Scientist: Which surface does this minibinder cover on its target, a DUF1203 domain-containing protein? Here are the sequences.

Target: MTFQIHGLQLPQFQPLFSLDDIALNAIGALRMVADAPNSAPCRVSLADATPGERLLLLNHRHLDVPSSPYRGDGPIFVREAAEERVPAPGEIPDMLGRRLLSARVYDAAWMMLDADVVEGRDLAERLAAWFDDPGVTAIHLHTARRGCFMALASPARA

Starting binder: QRPNYHFDPDVKLTYEPIENRFKAVKTLYKYGEIDQARALVDFSLSKMEFAIEHGRLDVPDEDKGKAADIYQELLKMYAAQ

Here is the predicted structure of the unmutated complex.
């Protein structure tokens, strides 16, 4: 069994780009400009912003299943210029490959079966191994230090 | 009860921000970001009411009906909170 990485959907964020700063602040969001390479990982395009790009920083509910005790939310970046990306089966975006990640492994009921800290360069091998268990239906990838949601991995056929 | 916002009475409120905020409210509800949607409803109503009170609503005649419809929809959403 292999895997596929999923970013967030652009339509969820597109109307937010048109808000002024006062309206953004009302929802706890900030407009920012990326000031360093590899510092602002976009969850829609699955790519870090380049310096000078405009971004939103906002809260995102990455797991909101009421029957799961693992419900969670946290900060994400979205590039204003983001286009959706659909990585191929087995493909690891460089955004993930360059980072130390926390992998959180779930069953169909969104109960956590396993978790580990994984180097991004080892992620493909580790995801493939986890998805060999048919009880594993989703893996959330977070940054290891700050714990921010980065991407979803799902099982995929080779 | 809505927060006390510190709006600038010299700034006009035009139609484009009214429509953009309403679109964002609907999208936030659609994608399950209910707390953010509610906060934006509160903000949008308060801004429109402030602009009306201070004579700063600057909506062209062609958009006045749409702005009024948006206000009424936001009131309905507010009442349901």
């Amino acid at each position: 069994m292999t895997f596929q990485i999923h970013g967030l959907q652009l339509p969820q964020f597109q109307p937010l780009f048109s808000l002024d700063d006062i309206a953004l602040n009302a929802i706890g969001a900030l407009r920012m400009v990326a000031d360093a390479p590899n510092s602002a990982p976009c969850r829609v395009s699955l790519a870090d912003a380049t310096p000078g790009e405009r971004l939103l920083l906002l809260n995102h509910r990455h797991l909101d299943v009421p029957s799961s005790p693992y419900r969670g939310d946290g900060p994400i970046f979205v590039r204003e210029a983001a286009e959706e990306r659909v990585p191929a089966p087995g493909e690891i975006p460089d955004m993930l490959g360059r980072r130390l990640l926390s992998a959180r492994v779930y069953d169909a009921a969104w109960m956590m079966l396993d978790a580990d800290v994984v180097e991004g360069r080892d992620l493909a091998e580790r995801l493939a191994a986890w998805f060999d268990d048919p009880g594993v239906t989703a893996i959330h990838l977070h940054t290891a230090r700050r714990g921010c949601f980065m991407a979803l991995a799902s099982p995929a056929r080779a | 009860q809505r927060p006390n916002y510190h709006f600038d009475p010299d700034v006009k409120l035009t139609y484009e921000p009214i429509e953009n905020r309403f679109k964002a409210v609907k999208t936030l509800y659609k994608y399950g970001e209910i707390d953010q949607a509610r906060a934006l409803v509160d903000f949008s109503l308060s801004k429109m009411e402030f602009a009306i009170e201070h004579g700063r609503l600057d909506v062209p005649d062609e958009d006045k009906g749409k702005a009024a419809d948006i206000y009424q929809e936001l009131l309905k959403m507010y009442a349901a909170q």

Colleague: It covers a largely nonpolar helical stretch of the target, from Pro11 to Ile27, and the strand from Leu58 to Arg61, using two helices and the loop between them. Every structure and binding outcome here is a computed prediction, not a measurement. Each variant is compared with the baseline, the best design so far, and its replacements carry forward only if it improves on that.

Scientist: What does Gln36 to Trp do in the binder's second helix?

Colleague: Computed binding goes down sharply. Gln36 lies against target Ile27 and hydrogen-bonds to the backbone of target Asn59. Tryptophan reaches further, to target Phe13, Leu16 and Leu58, but loses that bond, and binder Glu33 lets go of target Arg61. The added nonpolar contact apparently cannot repay those losses.

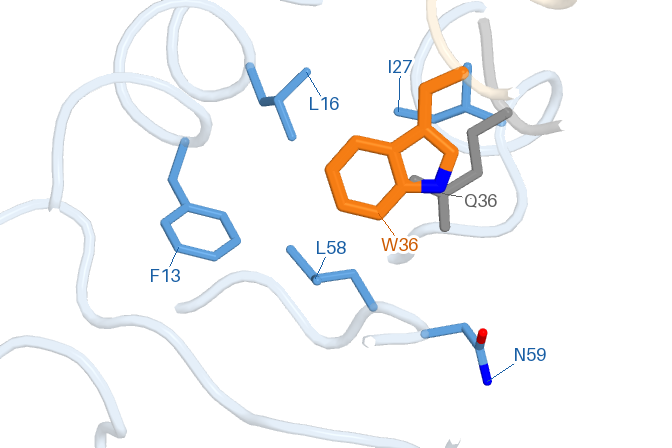
Gln36 to Trp, with the old side chain gray, the new one orange, and target Phe13, Leu16, Ile27, Leu58 and Asn59 blue. These views use one predicted model apiece and draw its polar contacts as dashes; the description keeps to bonds found in a majority of the models.

Scientist: And Leu28 to Val, in the first helix?

Colleague: It sends computed binding far down, with no reliable placement of the binder. Leu28 rests against target Leu16 and Ile27. Valine may be too short to reach them, and it suits a helix less well.

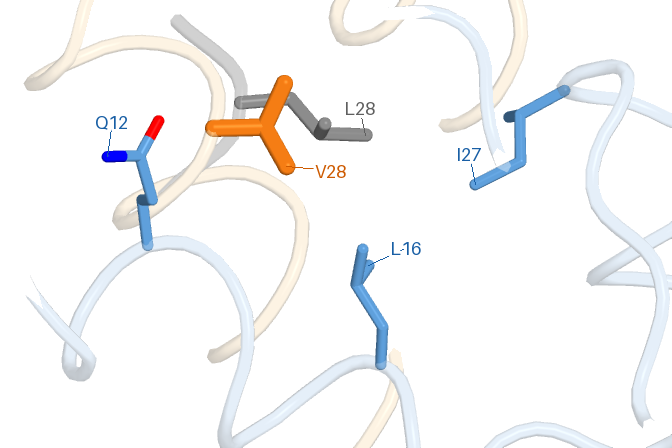
Leu28 to Val beside target Gln12, Leu16 and Ile27.

Scientist: Suppose we combine Arg21 to Pro, Lys23 to Tyr, Thr27 to Val and Phe43 to Leu.

Colleague: Computed binding goes down steeply, and the pose becomes uncertain. In the baseline, Arg21 forms a salt bridge with target Asp20, Thr27 meets target Gln12 and Pro15, and Phe43 covers target Ile22, Ala23 and Ala26. Proline cannot make that bridge and may distort the first helix, but the replacements cannot be judged separately.

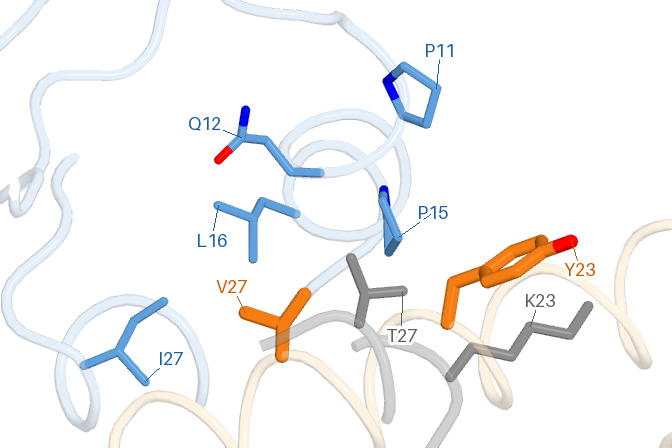
Thr27 to Val and Lys23 to Tyr near target Gln12, Pro15 and Leu16.

Scientist: What about Ala39 to Gly, in the second helix?

Colleague: Computed binding goes down. Both residues only graze target Ala26, so contacts don't explain it. Glycine's flexibility may weaken the helix.

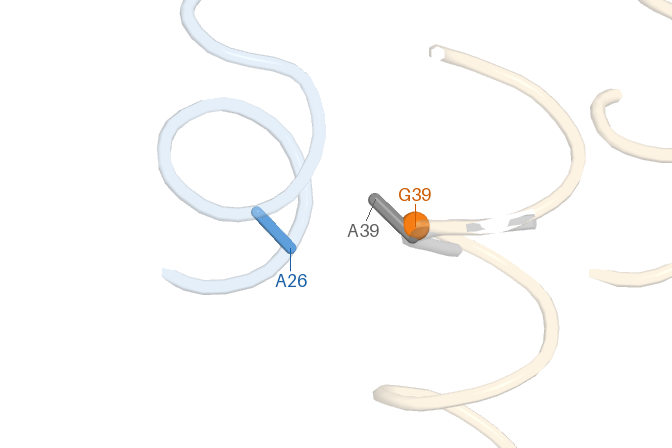
Ala39 to Gly beside target Ala26.

Scientist: How do Arg21 to Ala, Thr27 to Ile, Glu33 to Asp and Ala39 to Glu fare together?

Colleague: Down goes computed binding, by a wide margin, leaving no trustworthy pose. Alanine cannot pair with target Asp20, and aspartate may fall short of the target's Arg61 backbone, which Glu33 hydrogen-bonds from the connecting loop. Either is only a possible cause.

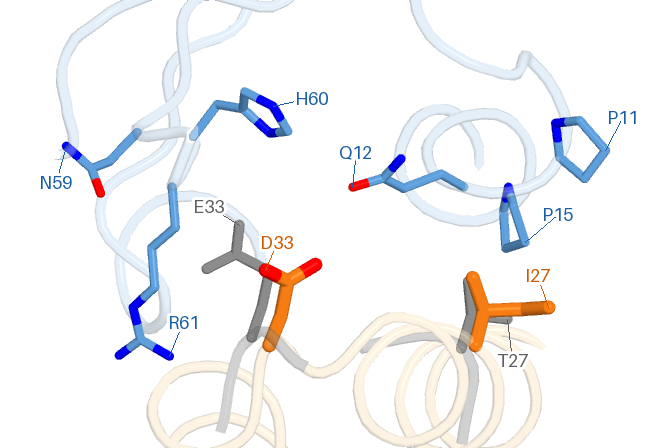
Thr27 to Ile and Glu33 to Asp with target Gln12, Pro15, His60 and Arg61.

Scientist: Take Arg21 to Lys, Ala24 to Ile, Leu40 to Ile and Phe43 to Met.

Colleague: Computed binding goes a long way down, and the binder's position is unresolved. Ala24 sits against target Pro15 and Leu19, and Leu40 against target Ile27. Charge and nonpolar character are preserved, which suggests that shape matters somewhere among these positions.

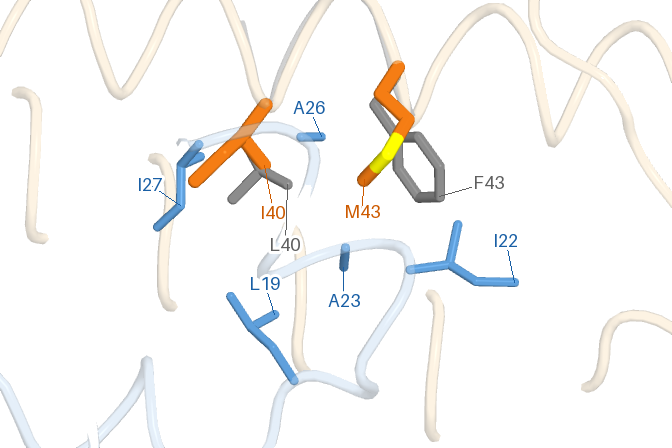
Phe43 to Met and Leu40 to Ile, overlaid on the earlier pose, with target Ile22, Ala23, Ala26 and Ile27.

Scientist: What happens with Arg21 to Tyr?

Colleague: Computed binding goes up. Arginine touches target Leu19 and forms the salt bridge with Asp20. Tyrosine keeps the Leu19 contact, hydrogen-bonds to Asp20 instead, and also reaches target Ala23. Covering more nonpolar surface while retaining a polar link plausibly helps. This variant becomes the baseline.

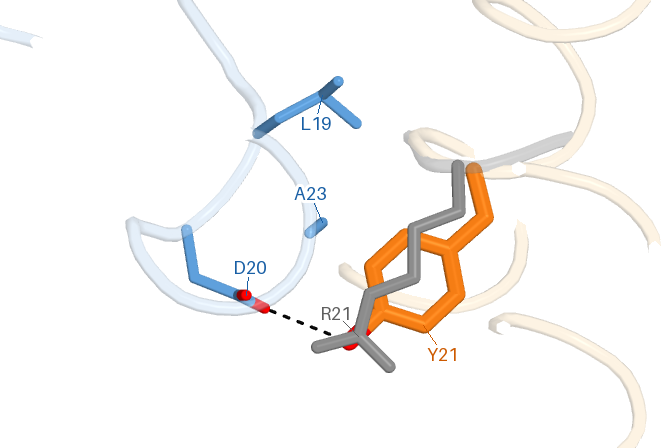
Arg21 to Tyr with target Leu19, Asp20 and Ala23.

Scientist: And Leu40 to Tyr?

Colleague: That takes computed binding sharply down, without a dependable pose. Leucine fits against target Ile27, where a rigid ring with a polar tip may be hard to accommodate.

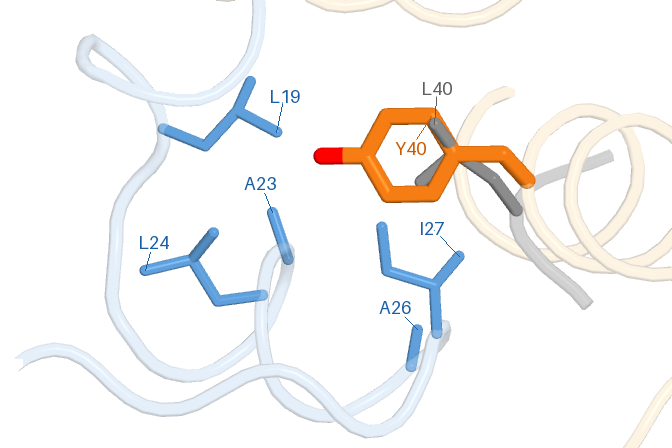
Leu40 to Tyr near target Leu19, Ala23 and Ile27.

Scientist: What does Tyr31 to Gln do, at the end of the first helix?

Colleague: Computed binding goes down heavily. Tyrosine lies against target Pro11 and Gln12, whereas glutamine retains only Gln12. Binder Glu33 also trades its bond to the target's Arg61 backbone for a salt bridge with that residue. Aromatic rings stack well on proline, so losing this pairing probably matters.

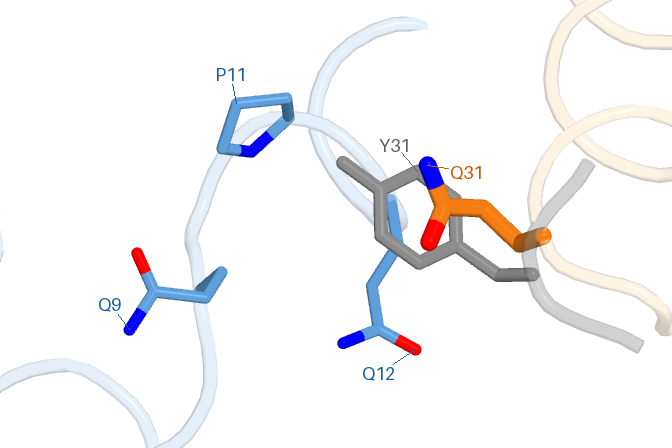
Tyr31 to Gln with target Gln9, Pro11 and Gln12.

Scientist: Consider Tyr5 to Ile, Asn20 to Val, Ala39 to Met and Phe43 to Val.

Colleague: Together they bring computed binding down. Ile5, in a loop, gains target Ile22, and Val20 adds target Leu19 to its Ser18 contact. But Val43 only brushes the patch that phenylalanine covers, Met39 adds nothing, and binder Leu40 shifts from target Ile27 to Leu19 and Ala23. Thinner coverage at position 43 is a plausible cause, though not an isolated one.

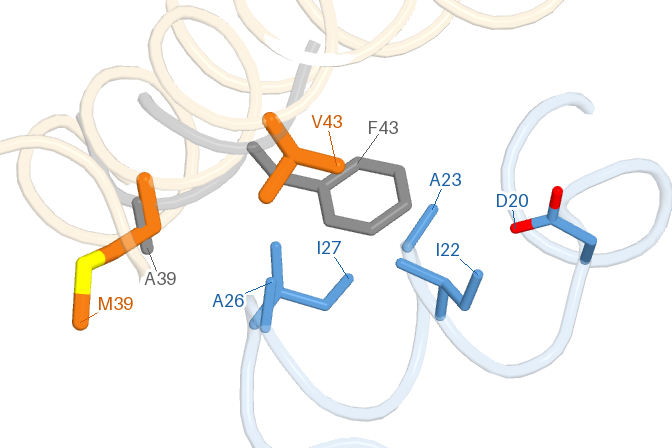
Phe43 to Val and Ala39 to Met with target Ile22, Ala23, Ala26 and Ile27.

Scientist: What of Lys23 to Tyr, Ala24 to Tyr, Leu28 to Met and Tyr31 to Lys?

Colleague: Computed binding goes far down, and no convincing complex emerges. All lie in the first helix. Tyrosine may crowd target Leu19 where Ala24 fits, while Lys31 offers target Pro11 no ring, but their effects are entangled.

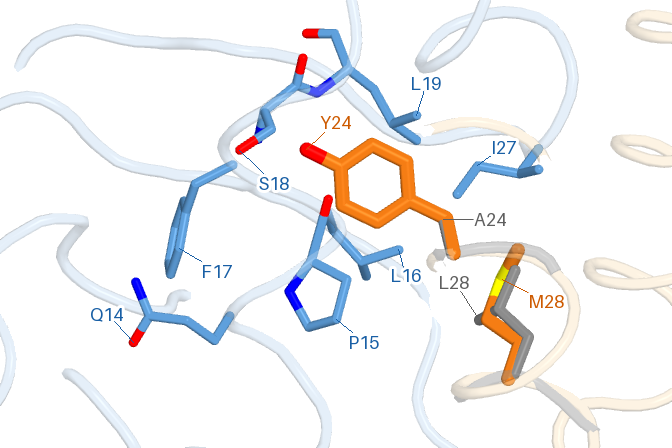
Ala24 to Tyr and Leu28 to Met, overlaid on the earlier pose, with target Pro15, Leu16, Leu19 and Ile27.

Scientist: And Tyr5 to Arg, Asn20 to Phe, Gln36 to Tyr and Leu40 to Phe?

Colleague: The set drives computed binding steeply down and leaves the pose in doubt. Gln36 and Leu40 both meet target Ile27, so rings there could crowd it and sacrifice the bond to target Asn59. The other replacements may contribute too.

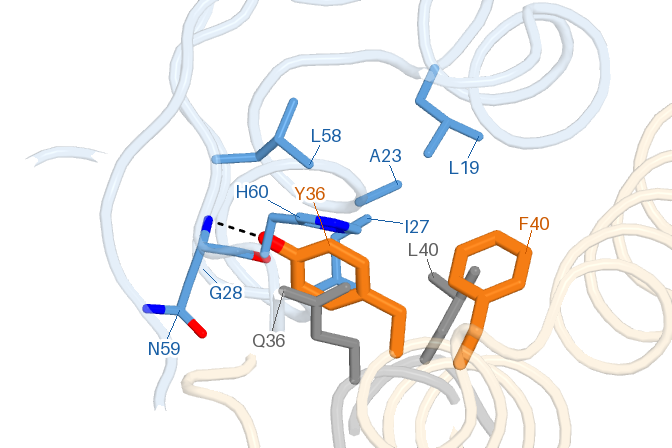
Gln36 to Tyr and Leu40 to Phe near target Ile27, Leu58 and Asn59.

Scientist: How about Ala24 to Glu?

Colleague: Computed binding goes down drastically, with no credible docking. Alanine nestles against target Leu19. Glutamate probably brings too much bulk, as well as a charge, to that nonpolar spot.

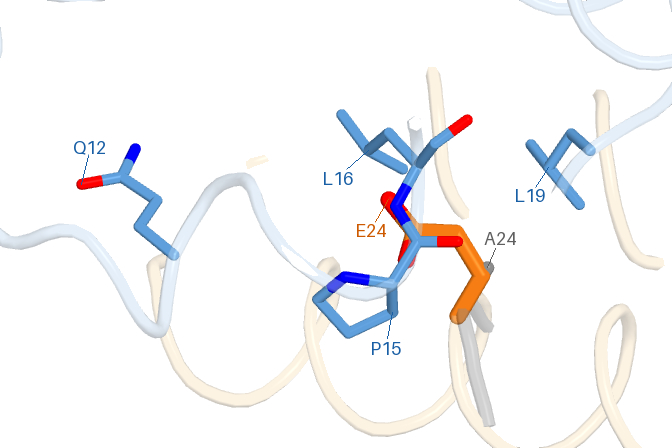
Ala24 to Glu, overlaid on the earlier pose, with target Pro15, Leu16 and Leu19.

Scientist: Suppose we make Lys23 to Glu, Tyr31 to Asn, Gln36 to Glu and Leu40 to Ala.

Colleague: There is a large step down in computed binding, and the arrangement is unsettled. Asparagine lacks the ring that meets target Pro11, glutamate puts a charge beside target Ile27, and alanine offers Ile27 less surface. Any of these could matter.

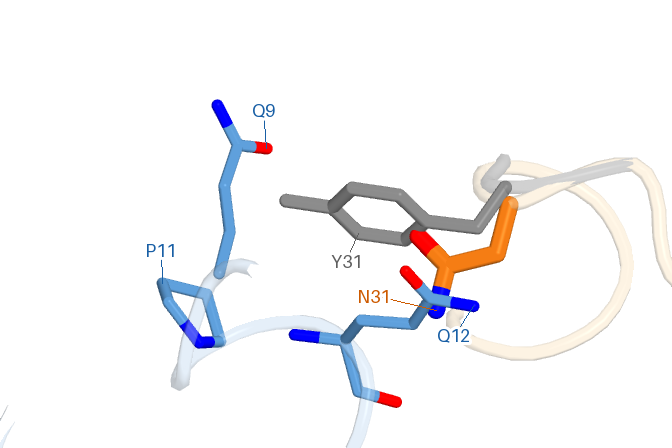
Tyr31 to Asn, overlaid on the earlier pose, with target Gln9, Pro11 and Gln12.

Scientist: What follows from Phe7 to Met, Lys23 to Leu, Ala39 to Ile and Leu40 to Lys?

Colleague: Computed binding goes down greatly, again without a reliable pose. Phe7, Lys23 and Ala39 only skim the target. That makes a charge at position 40, against target Ile27, the likeliest suspect, though it isn't tested alone.

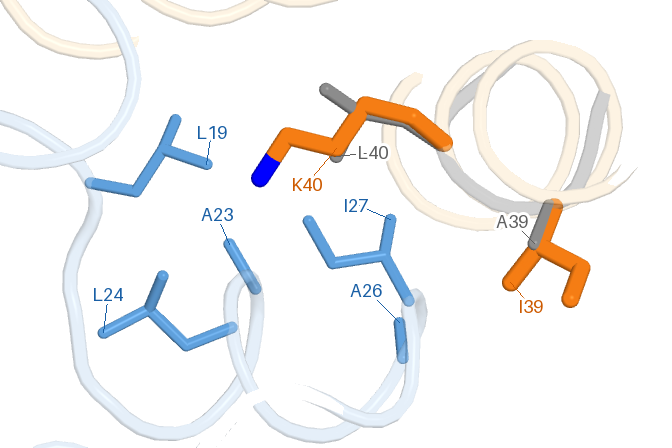
Leu40 to Lys and Ala39 to Ile, overlaid on the earlier pose, with target Ala23, Ala26 and Ile27.

Scientist: And Tyr31 to Phe?

Colleague: Computed binding stays about level. Phenylalanine meets target Pro11 and Gln12 just as tyrosine does, suggesting that the ring matters and the hydroxyl is dispensable. The baseline keeps Tyr31.

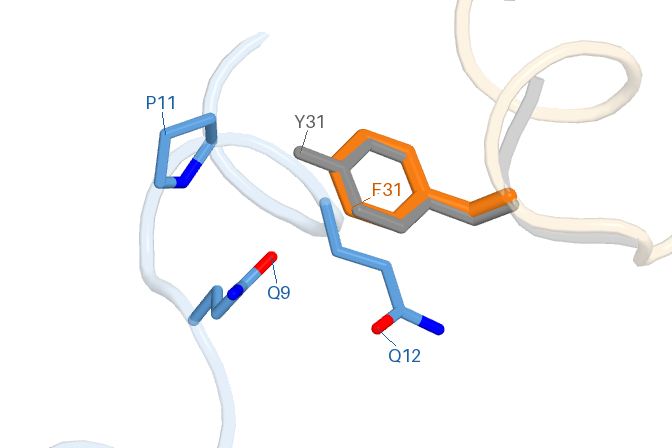
Tyr31 to Phe with target Gln9, Pro11 and Gln12.

Scientist: What about Asp10 to Lys, Tyr21 to Arg, Glu33 to Gln and Lys47 to His?

Colleague: Computed binding goes up, and all of them carry forward. Gln33 keeps the bond to the target's Arg61 backbone and adds a hydrogen bond to target His60, perhaps because its amide can donate as well as accept. Arg21 restores the salt bridge with target Asp20 and now, like tyrosine, reaches target Ala23. His47 just brushes target Ile22, and position 10 has no lasting contact before or after. No single replacement can claim the gain.

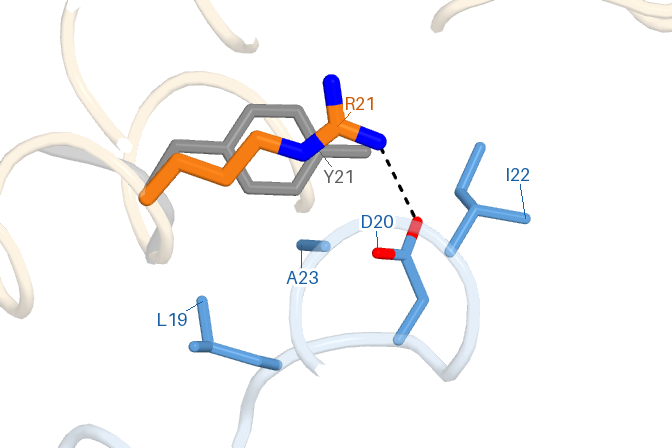
Tyr21 to Arg with target Leu19, Asp20, Ile22 and Ala23.

Scientist: Which design is best overall?

Colleague: That one: QRPNYHFDPKVKLTYEPIENRFKAVKTLYKYGQIDQARALVDFSLSHMEFAIEHGRLDVPDEDKGKAADIYQELLKMYAAQ

Its computed binding is far above the starting design's, with a confidently predicted interface. With Arg21 restored, it differs from the start only by Lys10, Gln33 and His47.

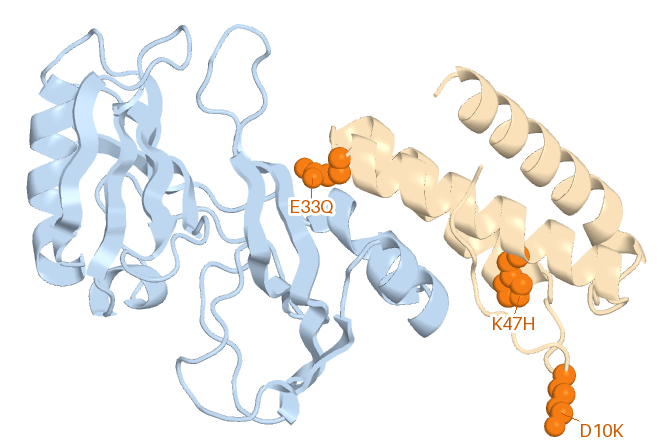
The final complex, with the target pale blue, the binder pale orange, and side chains that differ from the start as orange spheres.

Scientist: So what does this target want from a binder?

Colleague: The predictions favor closely fitted nonpolar side chains over the target's helical surface: an aromatic ring at binder position 31 against Pro11, a small alanine at 24 against Leu19, leucines at 28 and 40 against Leu16 and Ile27, and, less certainly, phenylalanine at 43 over Ile22, Ala23 and Ala26.

Around that patch they favor polar links: arginine or tyrosine at 21 for target Asp20, glutamine at 36 for the Asn59 backbone, and glutamine at 33 for His60 and Arg61, though Gln33 appears only alongside other replacements. Binder Asp35 also pairs with target Arg61 in the best design. The predictions argue against bulky rings at 36 or 40, glutamate at 24, a shorter side chain at 28, loss of the ring at 31, and glycine at 39.